Client: The target is a GNAT family acetyltransferase from Akkermansia: MPSQPIHSPAFIRPAVPADFAAWMEMAADVRDDFPGMTSADHRDAMERCIARNTALCACVEGEFAGGTAFSPKYGGIGFLAVRPEYRRRGIGSLLIREALSCMPQDRGVFVHVYPGVSAARFLYLSLGFREDEFIRQEDQVYQTLVLSPERLKEIVRQRRNFSAAGGCL

The starting nanobody, numbered sequentially along its chain, is: QVQLQESGGGLVQAGGSLRLSCAASAADLTFDNMGWYRQAPGKERAAAAAASDDGSTYAADSVKGRFTISRDNAKNTVYLQMNSLKPEDTAVYYCAAGDSDFKSIYYWGQGTQVTVSS

Computed backbone of the complex, before any changes:
């Protein structure tokens, strides 16, 4: 029986302005299910997150593989994607766990998921996010997932034991 | 801890007016967006109107020209002036506050009932 290929490790770091072009190529690859993701507002929001260090990227052998953007101010995950050729290597989990380490620990964490993004939804549920309401914003319907402060603290405590640079990157 | 407190709902005849207010108790937070969602019986909660901290506003097509949203950043308060009310405007109105970067709604009030009789 053929063995699984050995994957080069992913490296998580803050995204920087030089990453913006690769970031937007990745965002375009995943937008087909959600036309609102092509808006100028979304592009501007991603650029702002990169500039203020509230975005993380994953790199494999120097290649941009995925990214997440988030708001520590509100405790929200705003964006998560992994390029198709790098999926099923745990990169999404690494990205989210690092983002969670940057969140205020006394509040919950929220994410809104699109109905067609099932891999990310399963990832959030596996981390202990729970289903909450569906909401309509303009022409889009989302499902809110929430992570309790108690579960967040547990995840960050486990991650802290492995981070040489300390909590938030 | 963030709390949003709505006031100003009630019963009104069609063609009448109401003004909703929502104050946020969030000493260390200034919200990018504050606004109003409404939920009619048997329907999903949907955006009615919103105001950004930069002064820009949004209103759903069903309420444009009748509802006016305004905001007092110093008081962390958002207002909804509802004129020319119709029975179709009957709903629970929820104050909401969120993030302009992701268009996410993070905090909700408990809701206030608006009932428009014909």
């Amino acid at each position: 029986m053929p063995s699984q290929p050995i994957h080069s490790p992913a490296f998580i770091r803050p995204a920087v302005p030089a990453d913006f072009a690769a970031w937007m190529e990745m965002a375009a690859d995943v937008r087909d299910d959600f036309p609102g993701m092509t808006s100028a507002d979304h592009r501007d929001a991603m650029e702002r997150c990169i500039a203020r260090n509230t975005a993380l990227c994953a790199c494999v052998e120097g290649e941009f593989a995925g990214g997440t953007a988030f708001s520590p101010k509100y405790g929200g995950i705003g964006f998560l994607a992994v390029r198709p050729e790098y999926r099923r290597r745990g990169i999404g989990s690494l990205l989210i766990r690092e983002a969670l380490s940057c969140m205020p620990q006394d509040r919950g964490v929220f994410v809104h998921v699109y109905p067609g993004v099932s891999a990310a939804r399963f990832l959030y549920l596996s981390l202990g996010f729970r289903e909450d309401e569906f909401i309509r914003q303009e022409d889009q319907v989302y499902q809110t997932l929430v992570l309790s402060p108690e579960r967040l603290k547990e995840i960050v405590r486990q991650r802290r034991n492995f981070s040489a640079a300390g909590g938030c990157l | 801890q963030v709390q949003l407190q709505e006031s100003g709902g009630g019963l009104v005849q069609a063609g009448g007016s109401l003004r909703l207010s929502c104050a946020a108790s969030a000493a260390d937070l200034t919200f990018d967006n504050m606004g109003w969602y409404r939920q009619a019986p048997g329907k999903e909660r949907a955006a009615a109107a919103a105001a950004s901290d930069d002064g820009s506003t949004y209103a759903a097509d069903s309420v444009k020209g009748r509802f006016t949203i305004s905001r007092d950043n110093a008081k962390n308060t958002v207002y909804l002036q509802m004129n020319s009310l119709k029975p179709e405007d009957t709903a629970v109105y929820y104050c909401a506050a969120g993030d302009s970067d992701f268009k996410s709604i993070y905090y909700w009030g408990q809701g206030t009932q608006v009932t428009v009789s014909s």

Consultant: All structures and binding effects here are computed predictions, not laboratory measurements.

Client: Is the binder's Asp101 to Val mutant predicted to be stronger than the starting design?

Consultant: Yes, stronger, and it becomes the running best. This CDR3 residue trades salt bridges with the target's Arg48 and Arg52 for packing against Ala45 on the same helix. Binder Tyr37 and Arg45 also gain packing against target Ile135 and Glu133, respectively. Despite its arginines, this patch seems to prefer a nonpolar partner.

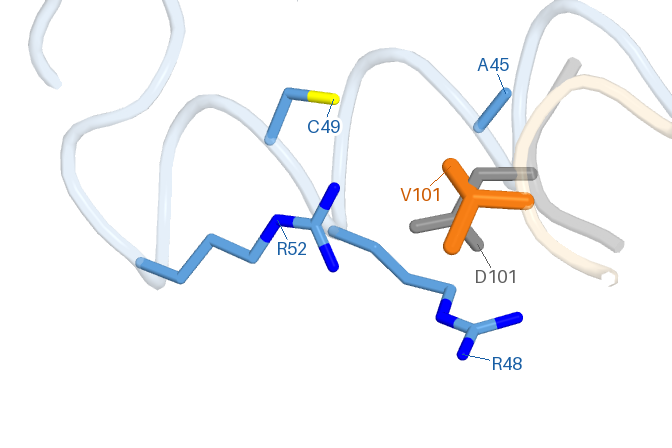
Asp101 to Val, with the old side chain gray, the new one orange, and target Ala45, Arg48, Cys49 and Arg52 blue. Here and below, any dashes link polar atoms that lie close in one sampled model; the discussion ignores those that don't recur across predictions.

Client: Should I expect Val101 to Ala to leave binding intact, or change it?

Consultant: Expect a change for the worse, so valine stays. Valine rests against target Ala45, whereas alanine only grazes Ala45 and Arg48. A lone methyl group is probably too short to fill the space.

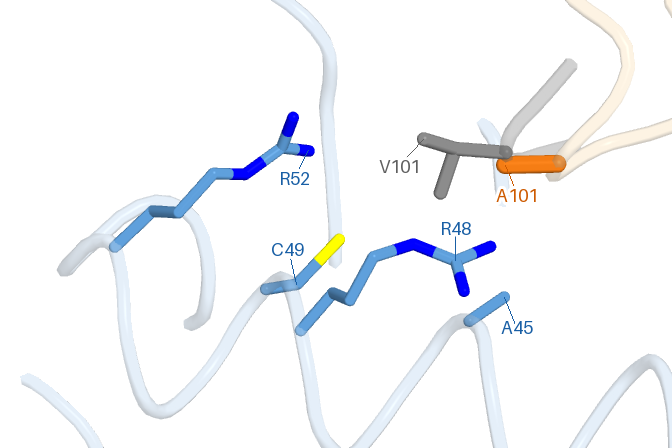
Val101 to Ala, near target Ala45, Arg48, Cys49 and Arg52.

Client: Quick check on Asp99 to Glu with Phe102 to Leu: gain, loss, or wash?

Consultant: A large predicted loss. In the running best's CDR3, Asp99 lies against target Tyr74, while Phe102 covers target Ala45, Met46, Cys49, Ala69, Phe70 and Gly78. The mutant cannot be placed reliably, so its contacts are unknown and neither mutation can be singled out.

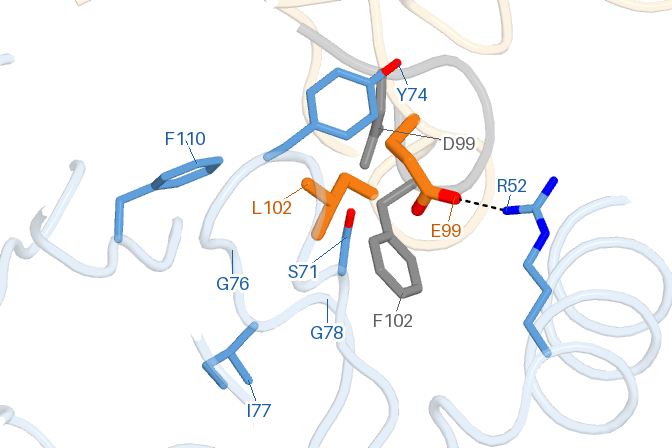
Asp99 to Glu and Phe102 to Leu, with target residues including Arg52, Ser71, Tyr74 and Gly78.

Client: Does Leu29 to Phe with Phe102 to Ile improve binding?

Consultant: Yes, in the prediction, and both carry forward. In CDR1, Phe29 keeps leucine's contact with target Lys73 and adds Tyr74. Ile102 retains target Cys49, Ala69, Phe70 and Gly78 but releases Ala45 and Met46. The binder shifts, giving up some contacts while its Asp99 gains a salt bridge to target Arg52 and a hydrogen bond to Ser71. The new seating may explain the gain, which belongs to the pair.

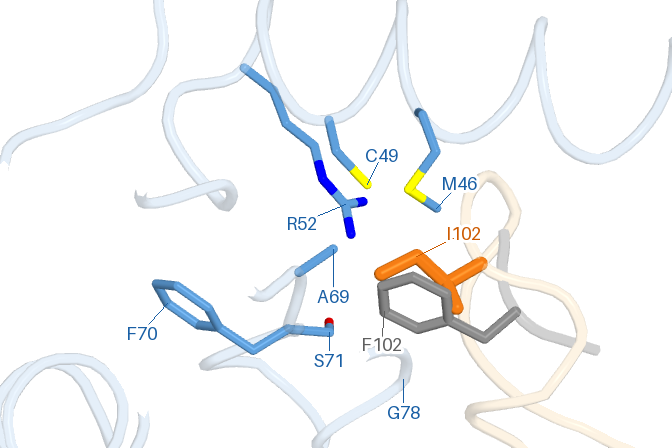
Phe102 to Ile, with target residues including Cys49, Ala69, Phe70 and Gly78.

Client: How does Asp32 to Glu stack up against the running best?

Consultant: Far behind on predicted binding. Asp32 in CDR1 forms a salt bridge with target Lys73 and both packs against and hydrogen-bonds to Tyr74. The mutant has no dependable placement. Since glutamate keeps the charge, its extra length is the likely problem.

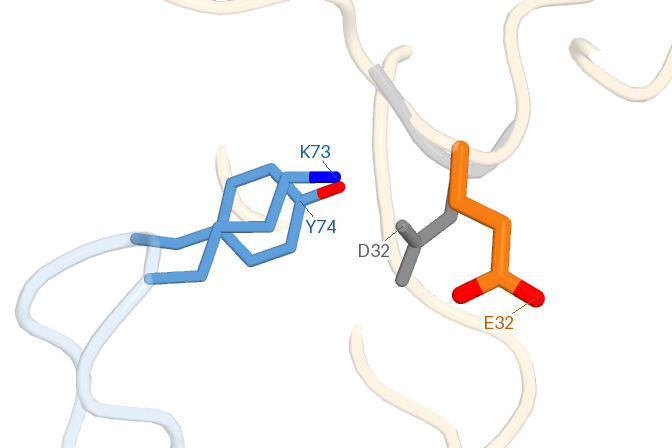
Asp32 to Glu, overlaid on the earlier pose beside target Lys73 and Tyr74.

Client: What happens to binding with Val101 to Asp?

Consultant: Predicted binding decreases. Valine now contacts target Ala45, Arg48 and Arg52. Aspartate forms salt bridges with both arginines but packs only against Arg48, and new contacts elsewhere do not compensate. The charge pairing may not repay the cost of stripping water from a carboxylate.

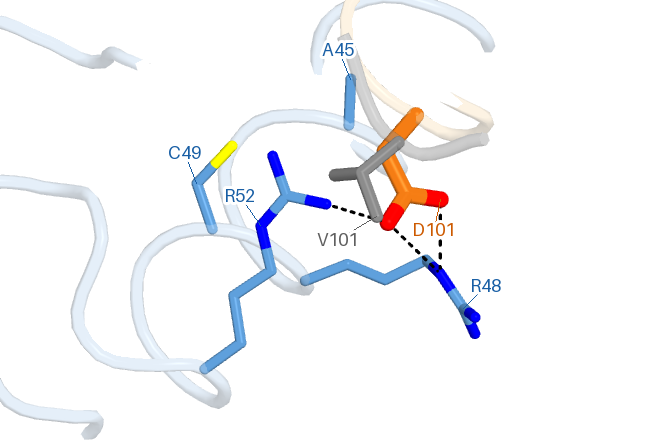
Val101 to Asp, facing target Ala45, Arg48, Cys49 and Arg52.

Client: Is the Ile105 to Tyr mutant a stronger binder than the running best?

Consultant: No, it is predicted to be much weaker. Ile105 in CDR3 nestles among target Ser71, Tyr74, Gly76, Ile77, Gly78 and Phe110. A bulky aromatic ring may not fit there, though no trustworthy pose emerges to show it.

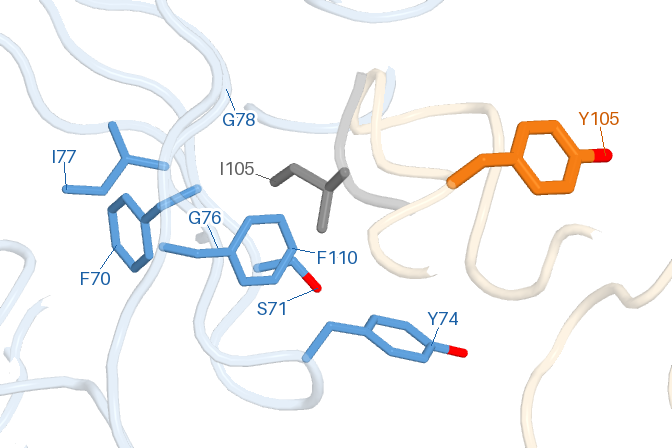
Ile105 to Tyr, overlaid on the earlier pose among target residues including Ser71, Tyr74 and Phe110.

Client: Should I expect Phe29 to Thr with Ser100 to Asn to leave binding intact?

Consultant: Expect it to become much worse. Phe29 leans on target Lys73 and Tyr74, while threonine scarcely reaches Lys73. At CDR3 position 100, serine and asparagine both merely brush target Arg48. Lost aromatic packing is a plausible cause, but the two mutations are not separated.

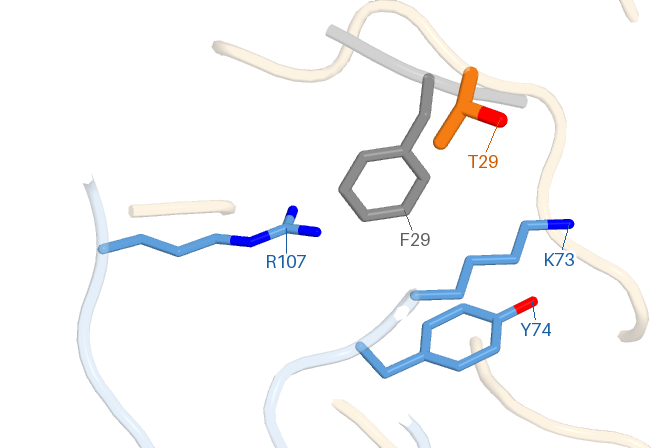
Phe29 to Thr, near target Lys73, Tyr74 and Arg107.

Client: Tyr106 to Gly: gain, loss, or wash?

Consultant: A large predicted gain, making this the running best. The CDR3 tyrosine only skims target Phe110 and His112, whereas glycine makes a backbone hydrogen bond to target Arg107. The binder repositions: its framework Glu44 packs against target Phe134, and its Arg45 pairs backbone to backbone with Phe134 and Arg136. Some contacts go, including binder Phe29's with target Tyr74. Removing an underused ring may free the loop to settle better.

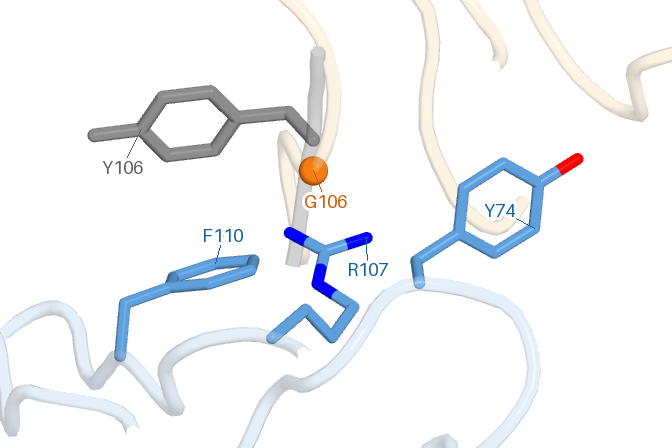
Tyr106 to Gly, with the old binder overlaid on the new pose near target Tyr74, Arg107 and Phe110.

Client: Does Phe31 to Leu with Gly106 to Gln improve binding?

Consultant: No, it makes predicted binding far worse. Phe31 in CDR1 sits against target Tyr74, and Gly106 bonds to target Arg107. The mutant finds no convincing position. Losing the ring, losing glycine's flexibility, or both could be responsible.

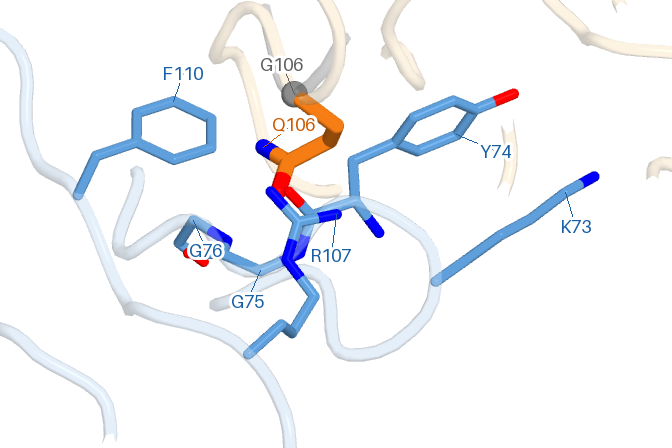
Gly106 to Gln, overlaid on the earlier pose near target residues including Tyr74, Arg107 and Phe110.

Client: How does Phe29 to Leu compare with the running best?

Consultant: Behind it on modelled binding. Phenylalanine packs against target Lys73, while leucine holds no consistent contact. A new hydrogen bond from binder Tyr37 to target Gln137 does not make up the difference, suggesting that the ring's reach matters.

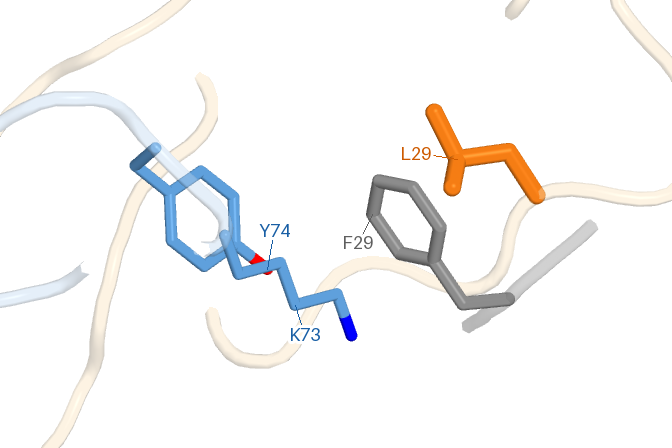
Phe29 to Leu, beside target Lys73 and Tyr74.

Client: Suppose the mutation is Tyr58 to Phe. What happens to binding?

Consultant: Predicted binding stays about the same, and the running best keeps tyrosine. This CDR2 ring still packs against target Glu138 but loses its hydrogen bond to it. Meanwhile, binder Tyr37 gains a hydrogen bond to target Gln137, and binder Asp61 no longer sits near the like-charged Glu138. Either the hydroxyl matters little or these changes cancel.

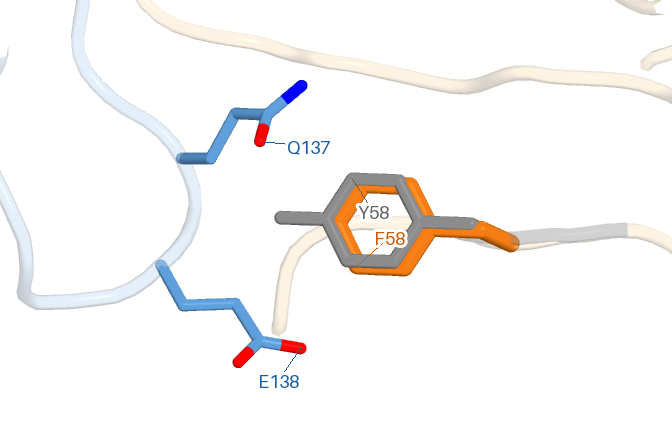
Tyr58 to Phe, beside target Gln137 and Glu138.

Client: With Gly106 in place, is the Val101 to Asp mutant stronger than the running best?

Consultant: No, it is predicted to be far weaker. Aspartate packs against and forms salt bridges with target Arg48 and Arg52, but loses valine's contact with Ala45. The binder also shifts, regaining some earlier contacts while its Glu44 leaves target Phe134 and Arg136. That framework loss may explain the heavier penalty here.

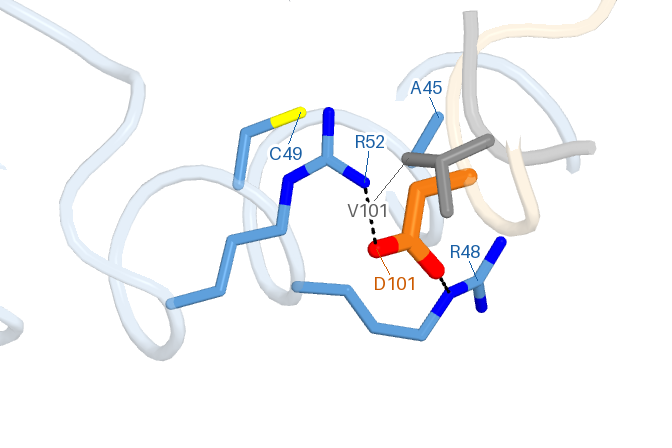
Val101 to Asp, with target Ala45, Arg48, Cys49 and Arg52.

Client: Should I expect Thr30 to Tyr with Tyr107 to Val to change binding?

Consultant: Yes, expect it to be far worse. Position 30 in CDR1 keeps its backbone hydrogen bond to target Lys73. In CDR3, Val107 still touches target Tyr74 but loses tyrosine's packing and hydrogen bond with target Arg107. The pose moves, and binder Phe31 and Asp32 each lose a contact with Tyr74. The contacts point toward position 107, though this pair alone cannot establish that.

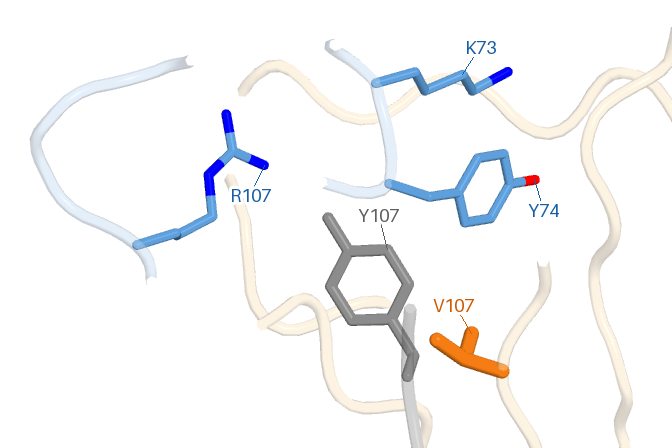
Tyr107 to Val, near target Lys73, Tyr74 and Arg107.

Client: Quick check on Ser104 to Lys: gain, loss, or wash?

Consultant: A large computed loss. The small CDR3 serine fits against target Phe110, and the lysine mutant has no reliable binding orientation. There may be too little room for a long, charged side chain.

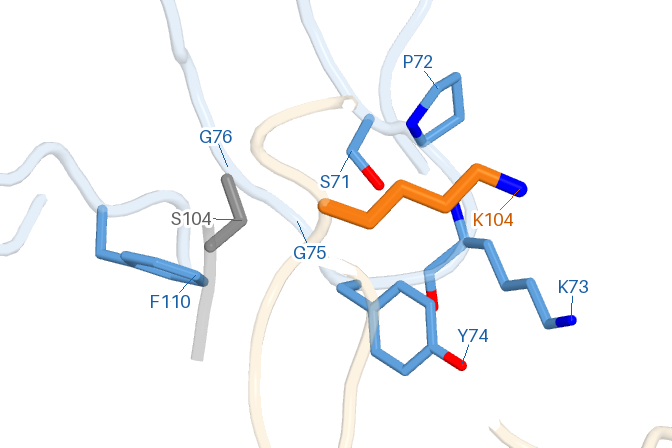
Ser104 to Lys, overlaid on the earlier pose near target residues including Ser71, Tyr74 and Phe110.

Client: Does Asp99 to Asn with Tyr107 to Ile improve binding?

Consultant: No, predicted binding is much worse. Asp99 makes a salt bridge with target Arg52, hydrogen-bonds to Ser71 and packs against Ser71 and Tyr74. Binder Tyr107 engages target Tyr74 and Arg107. Asparagine lacks the charge, and isoleucine lacks the ring and hydroxyl. Either could matter, and the mutant's placement is too uncertain to say more.

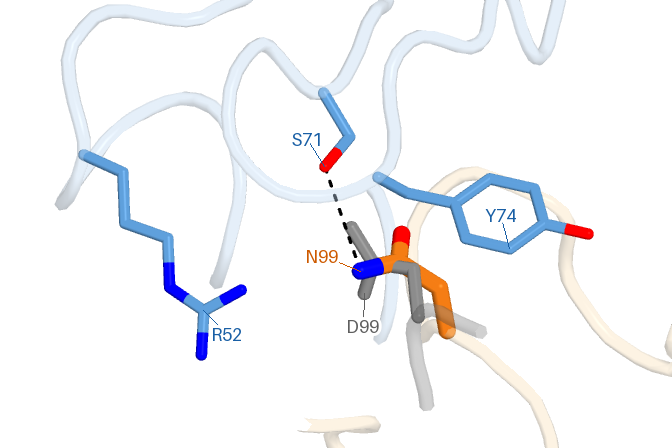
Asp99 to Asn, with target Arg52, Ser71 and Tyr74.

Client: How does Thr30 to Tyr alone stack up against the running best?

Consultant: Roughly level on predicted binding, so threonine stays. Both residues bond to target Lys73 through the backbone, which probably explains the tolerance. This suggests that the earlier loss alongside Tyr107 to Val comes from that mutation, or from the combination.

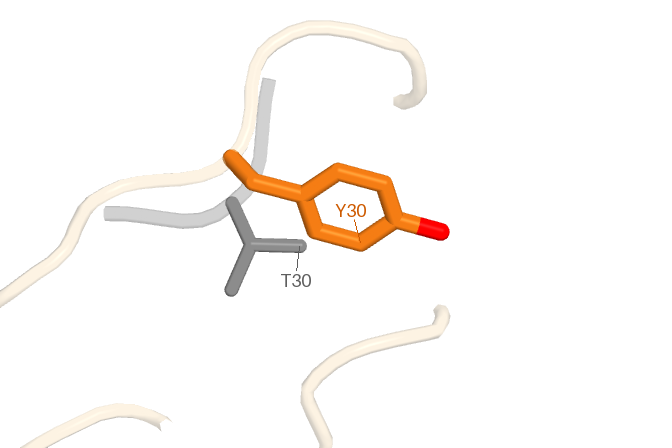
Thr30 to Tyr, with no target residue close enough to be drawn.

Client: Which design comes out best overall?

Consultant: The one carrying Leu29 to Phe, Asp101 to Val, Phe102 to Ile and Tyr106 to Gly. It is predicted to bind far better than the start, with a confidently modelled interface: QVQLQESGGGLVQAGGSLRLSCAASAADFTFDNMGWYRQAPGKERAAAAAASDDGSTYAADSVKGRFTISRDNAKNTVYLQMNSLKPEDTAVYYCAAGDSVIKSIGYWGQGTQVTVSS

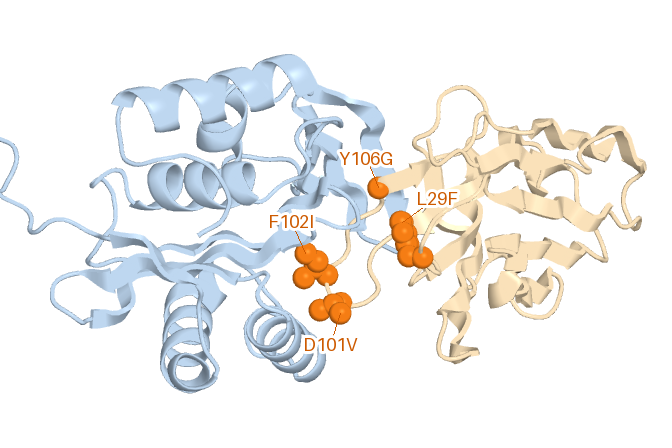
The final complex, with the target pale blue, the binder pale orange and side chains that differ from the start as orange spheres.

Client: What does this target want from a binder?

Consultant: Around the target's Lys73 and Tyr74 loop, the predictions favor aromatic rings at binder positions 29, 31 and 107, and a short acidic side chain at 32. Against the target helix, they favor valine at 101, with Asp99 supplying the salt bridge to target Arg52. The evidence for positions 31, 99 and 107 comes from paired mutations, so it is less direct.

Along the target's strands, the favored design has hydrophobic isoleucines at 102 and 105 and a small serine at 104. Glycine at 106 seems to let the binder's framework residues 44 to 47 lie along target Phe134 to Gln137. Binder positions 30 and 58 tolerate the substitutions tried.

The predictions disfavor larger side chains at 32, 104 and 105, smaller ones at 29, and either alanine or aspartate at 101. At that position, a well-fitted nonpolar group is predicted to be worth more than added salt bridges.